Mutational analysis of a minibinder against a UPF0735 ACT domain protein

The target is the UPF0735 ACT domain-containing protein HMPREF9161_00380 from Bacillota, and the sequence used may be one domain of it. The site comprises one face of a helix, a neighboring β-strand and the adjoining loops.

Target sequence: MGIDMNGVYLVREEILPKSIRKTILAKEMIHRGEVLTVNEAVAKANLSRSAYYKYKDYVFPFFEATRDKIITLSLSIRRQSGVLRDVLGVIAAAEGNVMTVNQGLPMQGTARVDIAVETIYLKGDLQALMDGINRVAGVERLEVIAQS

Starting 93-residue minibinder: MSKEEEINLKVEEIIAIAKYRKGPLVTRNIPFGNLKIAIKILKLAENVFKISFFDADDLSEPLKIVEINLKDSYASQQKAVKKVLTEVIAILQ

Structure prediction before any mutation:
């Protein structure tokens, strides 16, 4: 039994050192397209370039279902191989971030599936995403529900 | 659908959830029959995921954990996840 050198932990943002919080902010600005370069991101975050590169590969934003940019997609799907996988693939191709998947009990070979999707980075609009999901074989009903 | 077929479908779905999520994320509920199973998936590296299985009513510690690497054959990934899911089902019955 050796020392665990590969631990990853979840910590709340408010206890992070300022330089780490600023690194996360800079990464988000670049990802959202609010800035084009690392230099712009670190300047806006009041962070040195050296600190950014020191931390950038070790810290990541964490998204929870309670964020305002999260929607719930409610689907009726056939209980067969490939259907949920293909739905998730369409969401991923659109740059939606799947936060939770909750499946109901199957009824007559179908089941309700609720997928919480973070849409902050979504390519295209929500209607395009829904059209893509509706084209997946085995999807029988799809609607958008506000974050519960 | 037989119990075995349902387990195989859930294994496929769990791997798909791990594959298509971006960044570290908690996935709350993957029900199996009347059992309440919750899963947390942590991305450890580009292709490596830690999948922790919980009683959905008690998220204080995992019942079982499995790691998968998407570079492994899909059959190997399925076998690893199926073994652990089967153990979790046995614990919760």
């Amino acid at each position: 039994m050796g020392i665990d050198m590969n631990g990853v932990y979840l910590v709340r943002e408010e206890i992070l050192p300022k330089s780490i919080r600023k690194t996360i902010l800079a990464k988000e600005m670049i990802h959202r397209g609010e800035v084009l370069t690392v230099n712009e991101a670190v300047a806006k975050a009041n962070l040195s370039r050296s600190a950014y590169y020191k931390y950038k590969d070790y810290v990541f934003p964490f998204f929870e279902a309670t964020r305002d940019k999260i929607i719930t997609l409610s689907l009726s799907i056939r209980r067969q191989s490939g259907v949920l996988r293909d739905v998730l693939g369409v969401i991923a191709a659109a740059e939606g971030n799947v936060m939770t998947v909750n499946q109901g009990l199957p009824m007559q070979g179908t089941a309700r599936v609720d997928i919480a999707v973070e849409t902050i980075y979504l390519k295209g609009d929500l209607q395009a995403l829904m059209d893509g999901i509706n084209r997946v074989a085995g999807v029988e009903r799809l609607e958008v529900i506000a974050q519960s | 659908m037989s119990k075995e077929e349902e387990i195989n479908l859930k294994v496929e779905e769990i791997i798909a959830i791990a594959k298509y999520r971006k960044g570290p994320l908690v996935t709350r509920n993957i029900p199996f029959g009347n059992l309440k199973i919750a899963i947390k998936i942590l991305k450890l590296a580009e292709n490596v995921f830690k999948i922790s299985f919980f009683d959905a009513d008690d998220l204080s510690e995992p019942l079982k954990i499995v790691e998968i690497n998407l570079k492994d054959s899909y059959a190997s990934q399925q076998k690893a996840v199926k073994k652990v899911l089967t153990e979790v089902i046995a614990i919760l019955q």

All structures and binding outcomes here are computed predictions, with no measurements behind them. Each mutant is made from and compared with the baseline, meaning the best design so far. Residues belong to the binder unless assigned to the target.

1. M1->S, Y20->S and P31->V: a far worse binder, as predicted. In the baseline, M1 rests against target R79, P31 in the first strand against target Q103, and Y20 in the first helix against target L88, G89 and A92. The mutant cannot be placed reliably on the target. Serine is probably too small to cover the nonpolar patch under the tyrosine ring, but the three mutations cannot be judged separately.

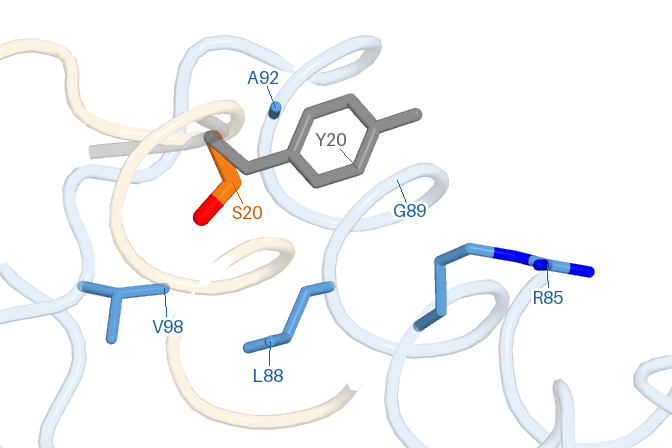
Y20->S overlaid on the baseline pose, with the old side chain gray, the new one orange, and target R85, L88, G89, A92 and V98 blue. Dashes in these pictures mark polar contacts in a single prediction; the text counts only contacts that most of the models share.

2. By the model's reckoning, the E12->V mutant is a far weaker binder than the baseline. E12, in the first helix, hydrogen-bonds to target S81 and the backbone of target G82, and forms a salt bridge with target R85. With valine, no dependable binding geometry emerges. Glutamate likely suits the start of this target helix because it accepts hydrogen bonds and carries a negative charge, neither of which valine's side chain can do.

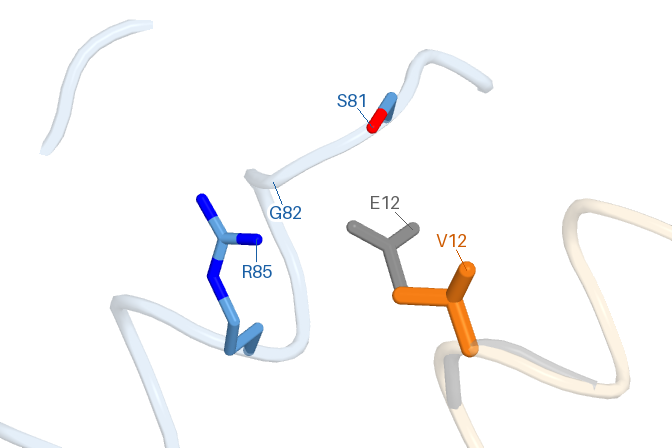
E12->V overlaid on the baseline pose, with target S81, G82 and R85.

3. The mutant carrying T27->I and F54->Y is built from the baseline and is predicted to be the stronger binder. T27 in the first strand lies against target V101, whereas I27 has no persistent contact, and position 54 in the third strand has none before or after. The binder shifts, losing the salt bridge from K22 to target E95 and the packing of P24 on target F60. These contacts do not explain the gain. Both mutations are carried forward.

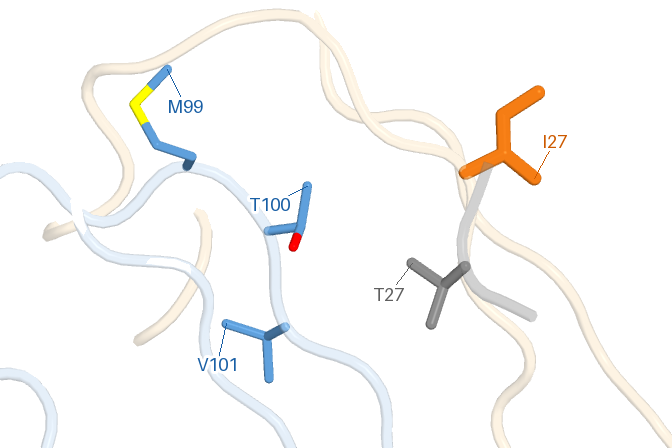
T27->I with target M99, T100 and V101.

4. What is modeled here is E12->I with G23->Y, and the pair appears to impair binding severely. Isoleucine cannot reproduce the polar bonds of E12 to target S81, G82 and R85, while tyrosine adds a bulky ring at a loop position that only grazes target V98. The resulting pose is uncertain. Given mutant 2, losing the glutamate could be explanation enough, so the effect of Y23 remains unknown.

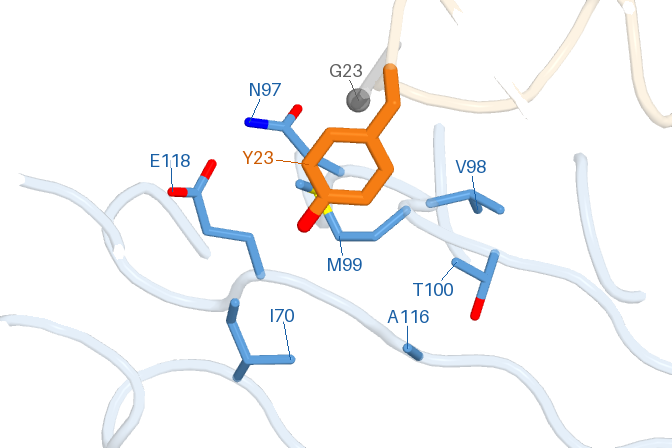
G23->Y overlaid on the baseline pose, near target N97, V98, M99, T100 and E118.

5. If the binder undergoes K10->Y, G23->N and A90->G, its complex with the target is expected to form far more readily. K10 in the first helix holds a positive charge near target R79. Tyrosine removes that likely repulsion, keeps a hydrogen bond to target Q103 and also packs against it. N23 only brushes the target, and position 90 in the second helix makes no lasting contact. Elsewhere, I27 gains a backbone hydrogen bond to target V101, and E13 replaces E6 as the salt-bridge partner of target R79 while losing its bond to target Q103. R28 also comes near target R79. Y10 is a plausible contributor, though its effect is not isolated, and all three mutations enter the baseline.

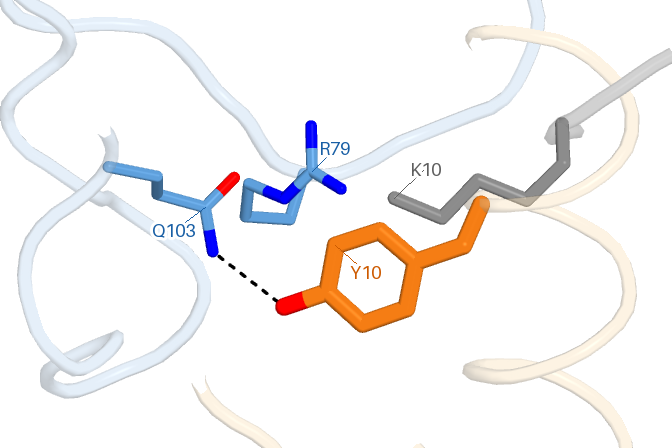
K10->Y with target R79 and Q103.

6. A16->L: a much poorer binder in the prediction. Both alanine and leucine at this first-helix position sit against target R85, and the N23 backbone even gains a hydrogen bond to target N97. The contacts give no clear cause, although the space between the two helices may suit only a small side chain.

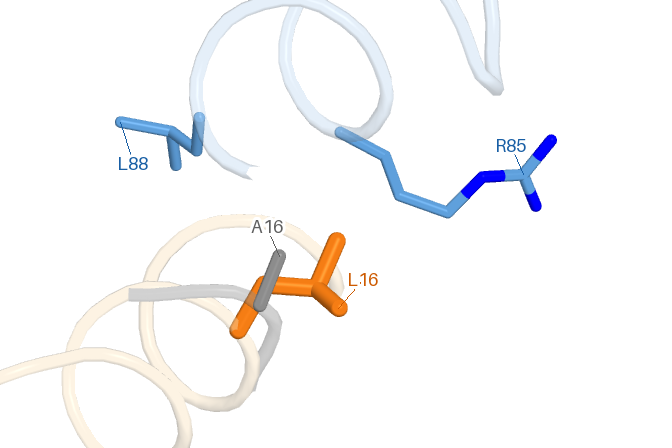
A16->L with target R85 and L88.

7. According to the model, the L9->F mutant binds far more weakly than the baseline. L9 in the first helix nestles against target loop residues R79 and Q80, but with phenylalanine the binder finds no well-defined position. Both side chains are hydrophobic, which suggests that the larger, rigid ring has the wrong shape for this loop.

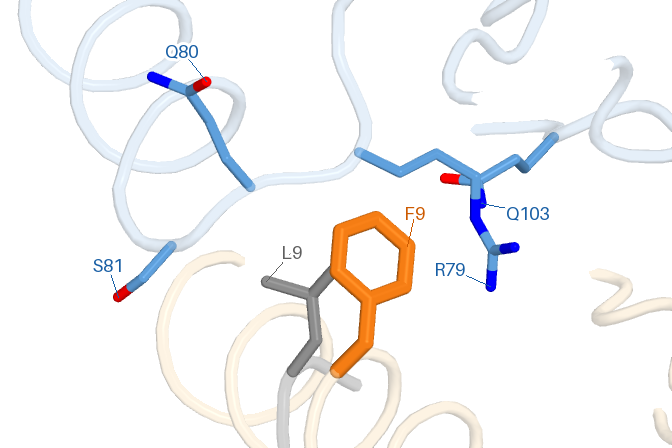
L9->F with target R79, Q80, S81 and Q103.

8. Built from the baseline with Y10->T and E13->Q, this mutant is computed to be much the weaker binder. T10 loses the tyrosine's hold on target Q103. One helical turn along, Q13 still touches target L84 but lacks the charge for a salt bridge to target R79, which pairs with E6 instead. N29 also loses hydrogen bonds to target V101 and N102. Either mutation could account for the decline.

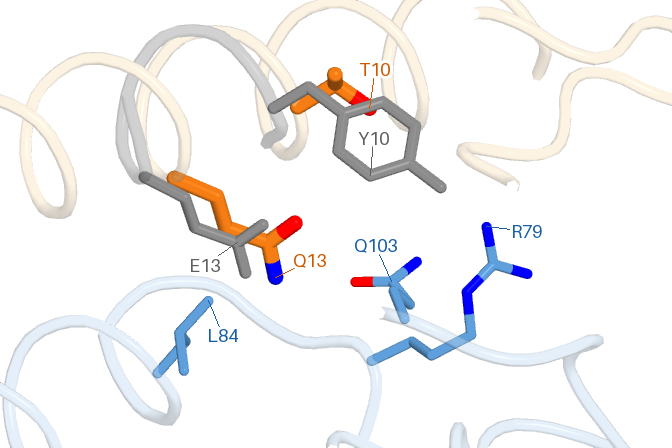
E13->Q and Y10->T with target R79, L84 and Q103.

9. The modeled mutations are E13->W and N29->S, and they appear to weaken binding greatly. Tryptophan packs against target I77, L84 and Q103 but forfeits the salt bridge to target R79. In the first strand, N29 pairs with the backbone of target V101 and Q103 and hydrogen-bonds to target N102, whereas S29 makes only glancing contact. I27 loses its backbone bond to target V101 as well. Added hydrophobic contact seemingly cannot replace the lost charge pair and strand pairing.

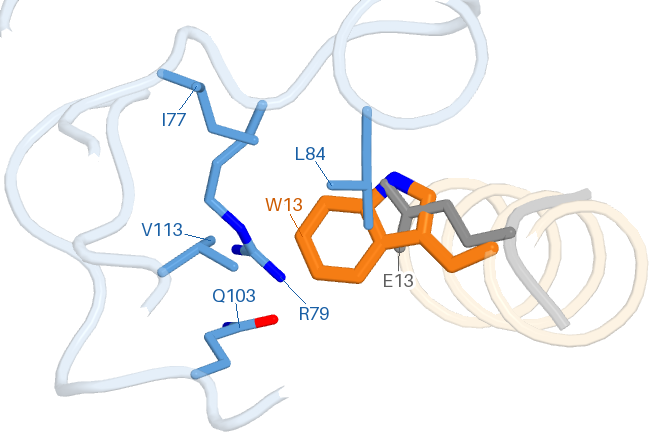
E13->W with target I77, R79, L84, Q103 and V113.

10. If the binder undergoes R28->L, the complex is predicted to form more readily. Both residues at this first-strand position lie against target V101, but arginine also puts a positive charge close to target R79. Leucine probably helps by relieving that repulsion while matching the nonpolar valine. Target Q103 gains a hydrogen bond from E13 and packing from I30, and loses its bond to Y10. L28 joins the baseline.

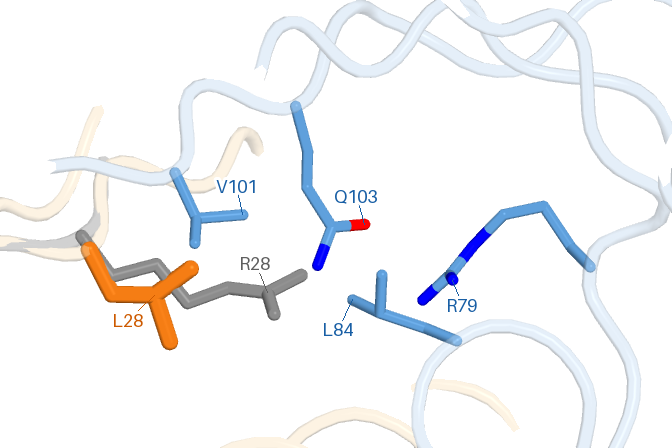
R28->L with target R79, L84, V101 and Q103.

11. E12->R and N23->Q: lower predicted affinity. R12 retains a hydrogen bond to target S81 but loses the packing there and the bond to the backbone of target G82, consistent with a need for an acceptor at this position. Q23 trades the asparagine's bond to the backbone of target V98 for contact with target N97 and M99 and a hydrogen bond to target E118. The share of each mutation is unresolved.

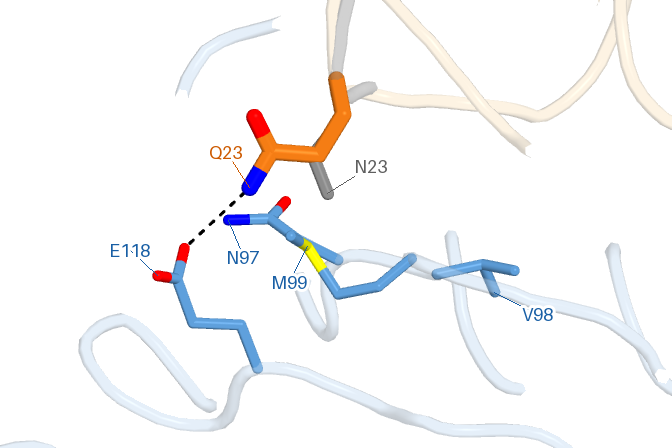
N23->Q with target N97, V98, M99 and E118, the baseline binder overlaid on the mutant's pose.

12. By the model's estimate, the N34->D mutant is about as good a binder as the baseline. Neither residue at this loop position engages the target consistently, which probably explains why the added charge matters little. The mutation is not retained.

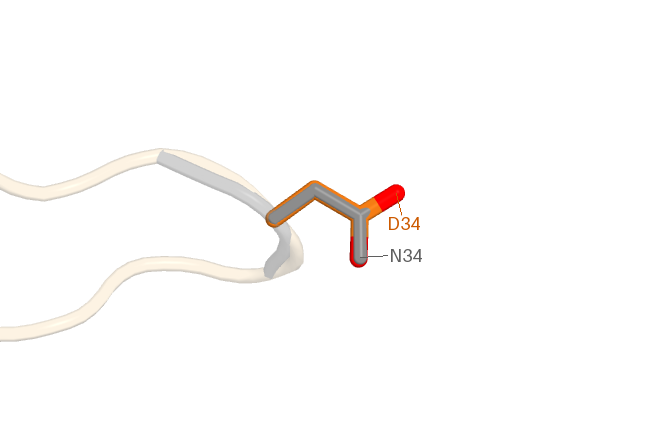
N34->D, with no target residue near enough to be shown.

13. The mutant combining L9->Q and L28->V is predicted to be a weaker binder than the baseline. Q9 stays against target R79 and Q80 and adds a hydrogen bond to the latter's backbone. V28 still meets target V101, and E12 gains a salt bridge to target R85. The contacts alone do not explain the loss, which may reflect the cost of partly burying a polar glutamine or looser packing by the smaller valine.

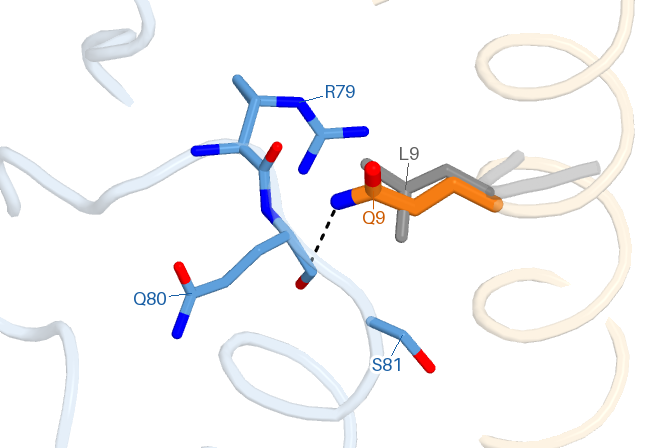
L9->Q with target R79, Q80 and S81.

14. Modeled together, N23->M and G33->L appear to impair binding sharply. M23 gives up the hydrogen bond to the backbone of target V98 and instead touches the target's own G33. In a binder loop, G33 skims target L105, while L33 holds no stable contact. V26 also loses its packing on target V98, and I27 its backbone bond to target M99, suggesting that this end of the strand pairing loosens.

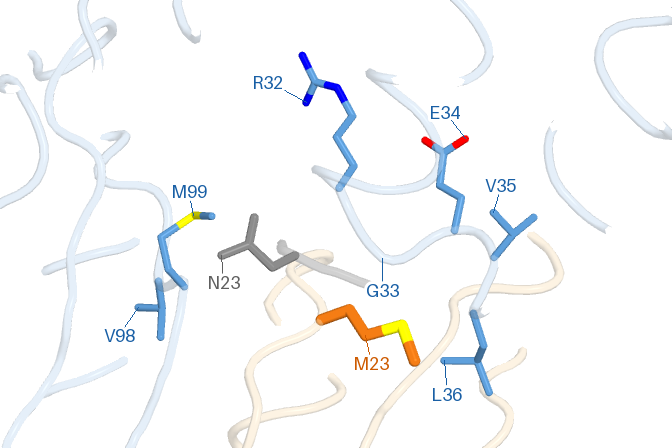
N23->M with target R32 through L36, V98 and M99.

15. With E13->T and G33->Y, the complex is expected to form far less readily. T13 still reaches target L84 but loses the salt bridge to target R79 and the hydrogen bond to target Q103. Y33 finds no steady partner. The pose moves, and L25 pairs with the target strand as K22 and N23 lose their bonds to target E95 and V98. Both mutated positions featured in earlier losses, but neither has been changed alone.

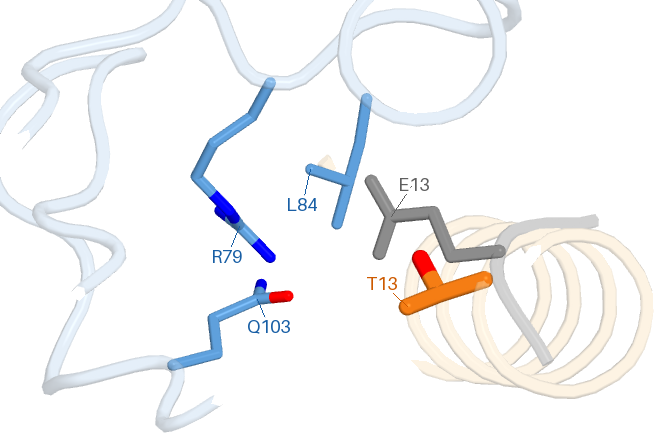
E13->T with target R79, L84 and Q103.

16. R21->M and A38->Q: a better binder, by prediction. Position 21 lies in the loop after the first helix and position 38 in the second strand, and neither has sustained target contact before or after. K22 ceases to pack against target E95, which does not account for the gain. An indirect effect on the binder's conformation is possible. Both mutations are kept.

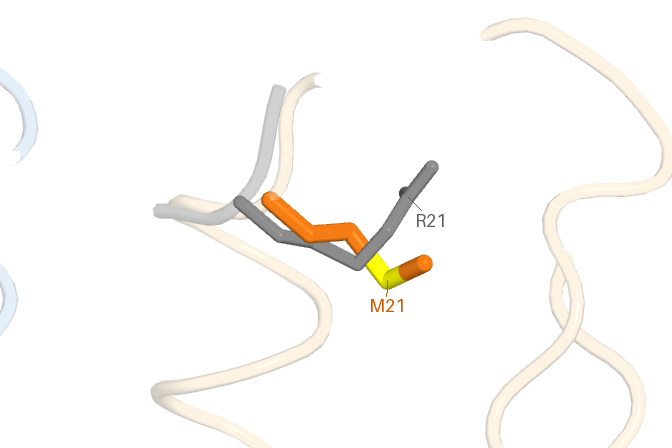
R21->M, with no target residue near enough to be shown.

17. The model rates the mutant with Y20->F, I27->P and K40->E roughly equal to the baseline in binding. F20 covers target L88, G89 and A92 as tyrosine does, suggesting that the ring matters more than the hydroxyl. Proline, which has no backbone NH, loses the bond to target M99 but keeps that to target V101 and leans on target T100. Position 40 in the second strand stays out of the interface. The baseline is unchanged.

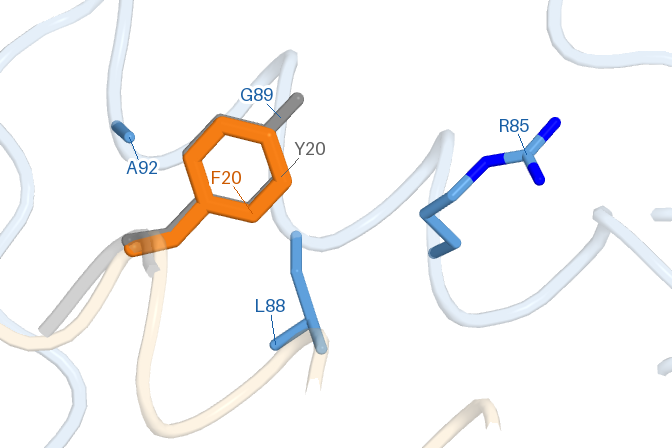
Y20->F with target R85, L88, G89 and A92.

18. The mutant with L28->M and P31->A is built from the baseline, and its computed binding is neither appreciably stronger nor weaker. Methionine preserves the nonpolar contact with target V101. P31 spans target Q103, G104 and L105, of which alanine reaches only the last. Y10 engages target Q103 as E13 and I30 release it, perhaps offsetting the loss. Neither mutation is adopted.

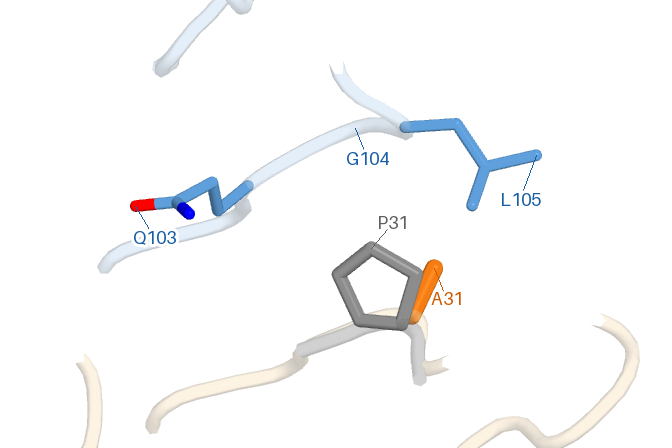
P31->A with target Q103, G104 and L105.

The best design overall is mutant 16, which carries K10->Y, R21->M, G23->N, T27->I, R28->L, A38->Q, F54->Y and A90->G. It is predicted to bind far better than the starting design, and its interface is modeled with confidence.

Final sequence: MSKEEEINLYVEEIIAIAKYMKNPLVILNIPFGNLKIQIKILKLAENVFKISFYDADDLSEPLKIVEINLKDSYASQQKAVKKVLTEVIGILQ

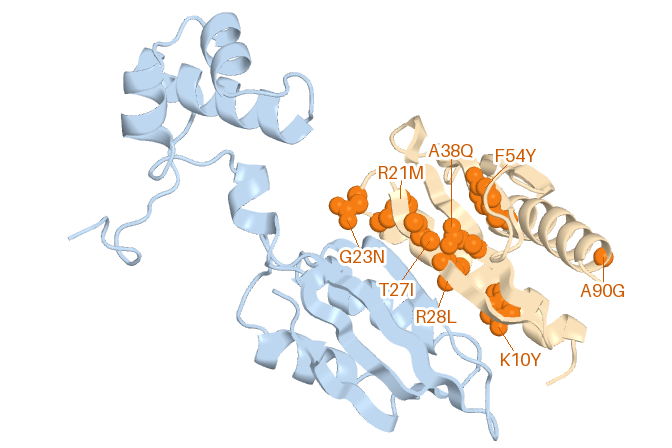
The final complex, with the target pale blue, the binder pale orange and side chains that differ from the start as orange spheres.

The predictions favor a binder that lays a helix against the target's helix and preceding loop, and pairs a strand with target M99 through Q103. On the helix, they favor leucine at 9 against target R79 and Q80, glutamate at 12 for target S81 and G82, and a small alanine at 16 against target R85. Combined mutations also point to glutamate at 13 for target R79 and Q103, an aromatic ring at 20 over target L88, G89 and A92, and tyrosine at 10. In the loop and strand, the preferred arrangement has asparagine at 23 bonding to the backbone of target V98, backbone pairing through I27 and N29, and leucine or perhaps methionine at 28 against target V101. The predictions argue against positive charge near target R79, added bulk at 9 or 16, replacement of either E12 or E13 and, less certainly, large residues in place of binder G33.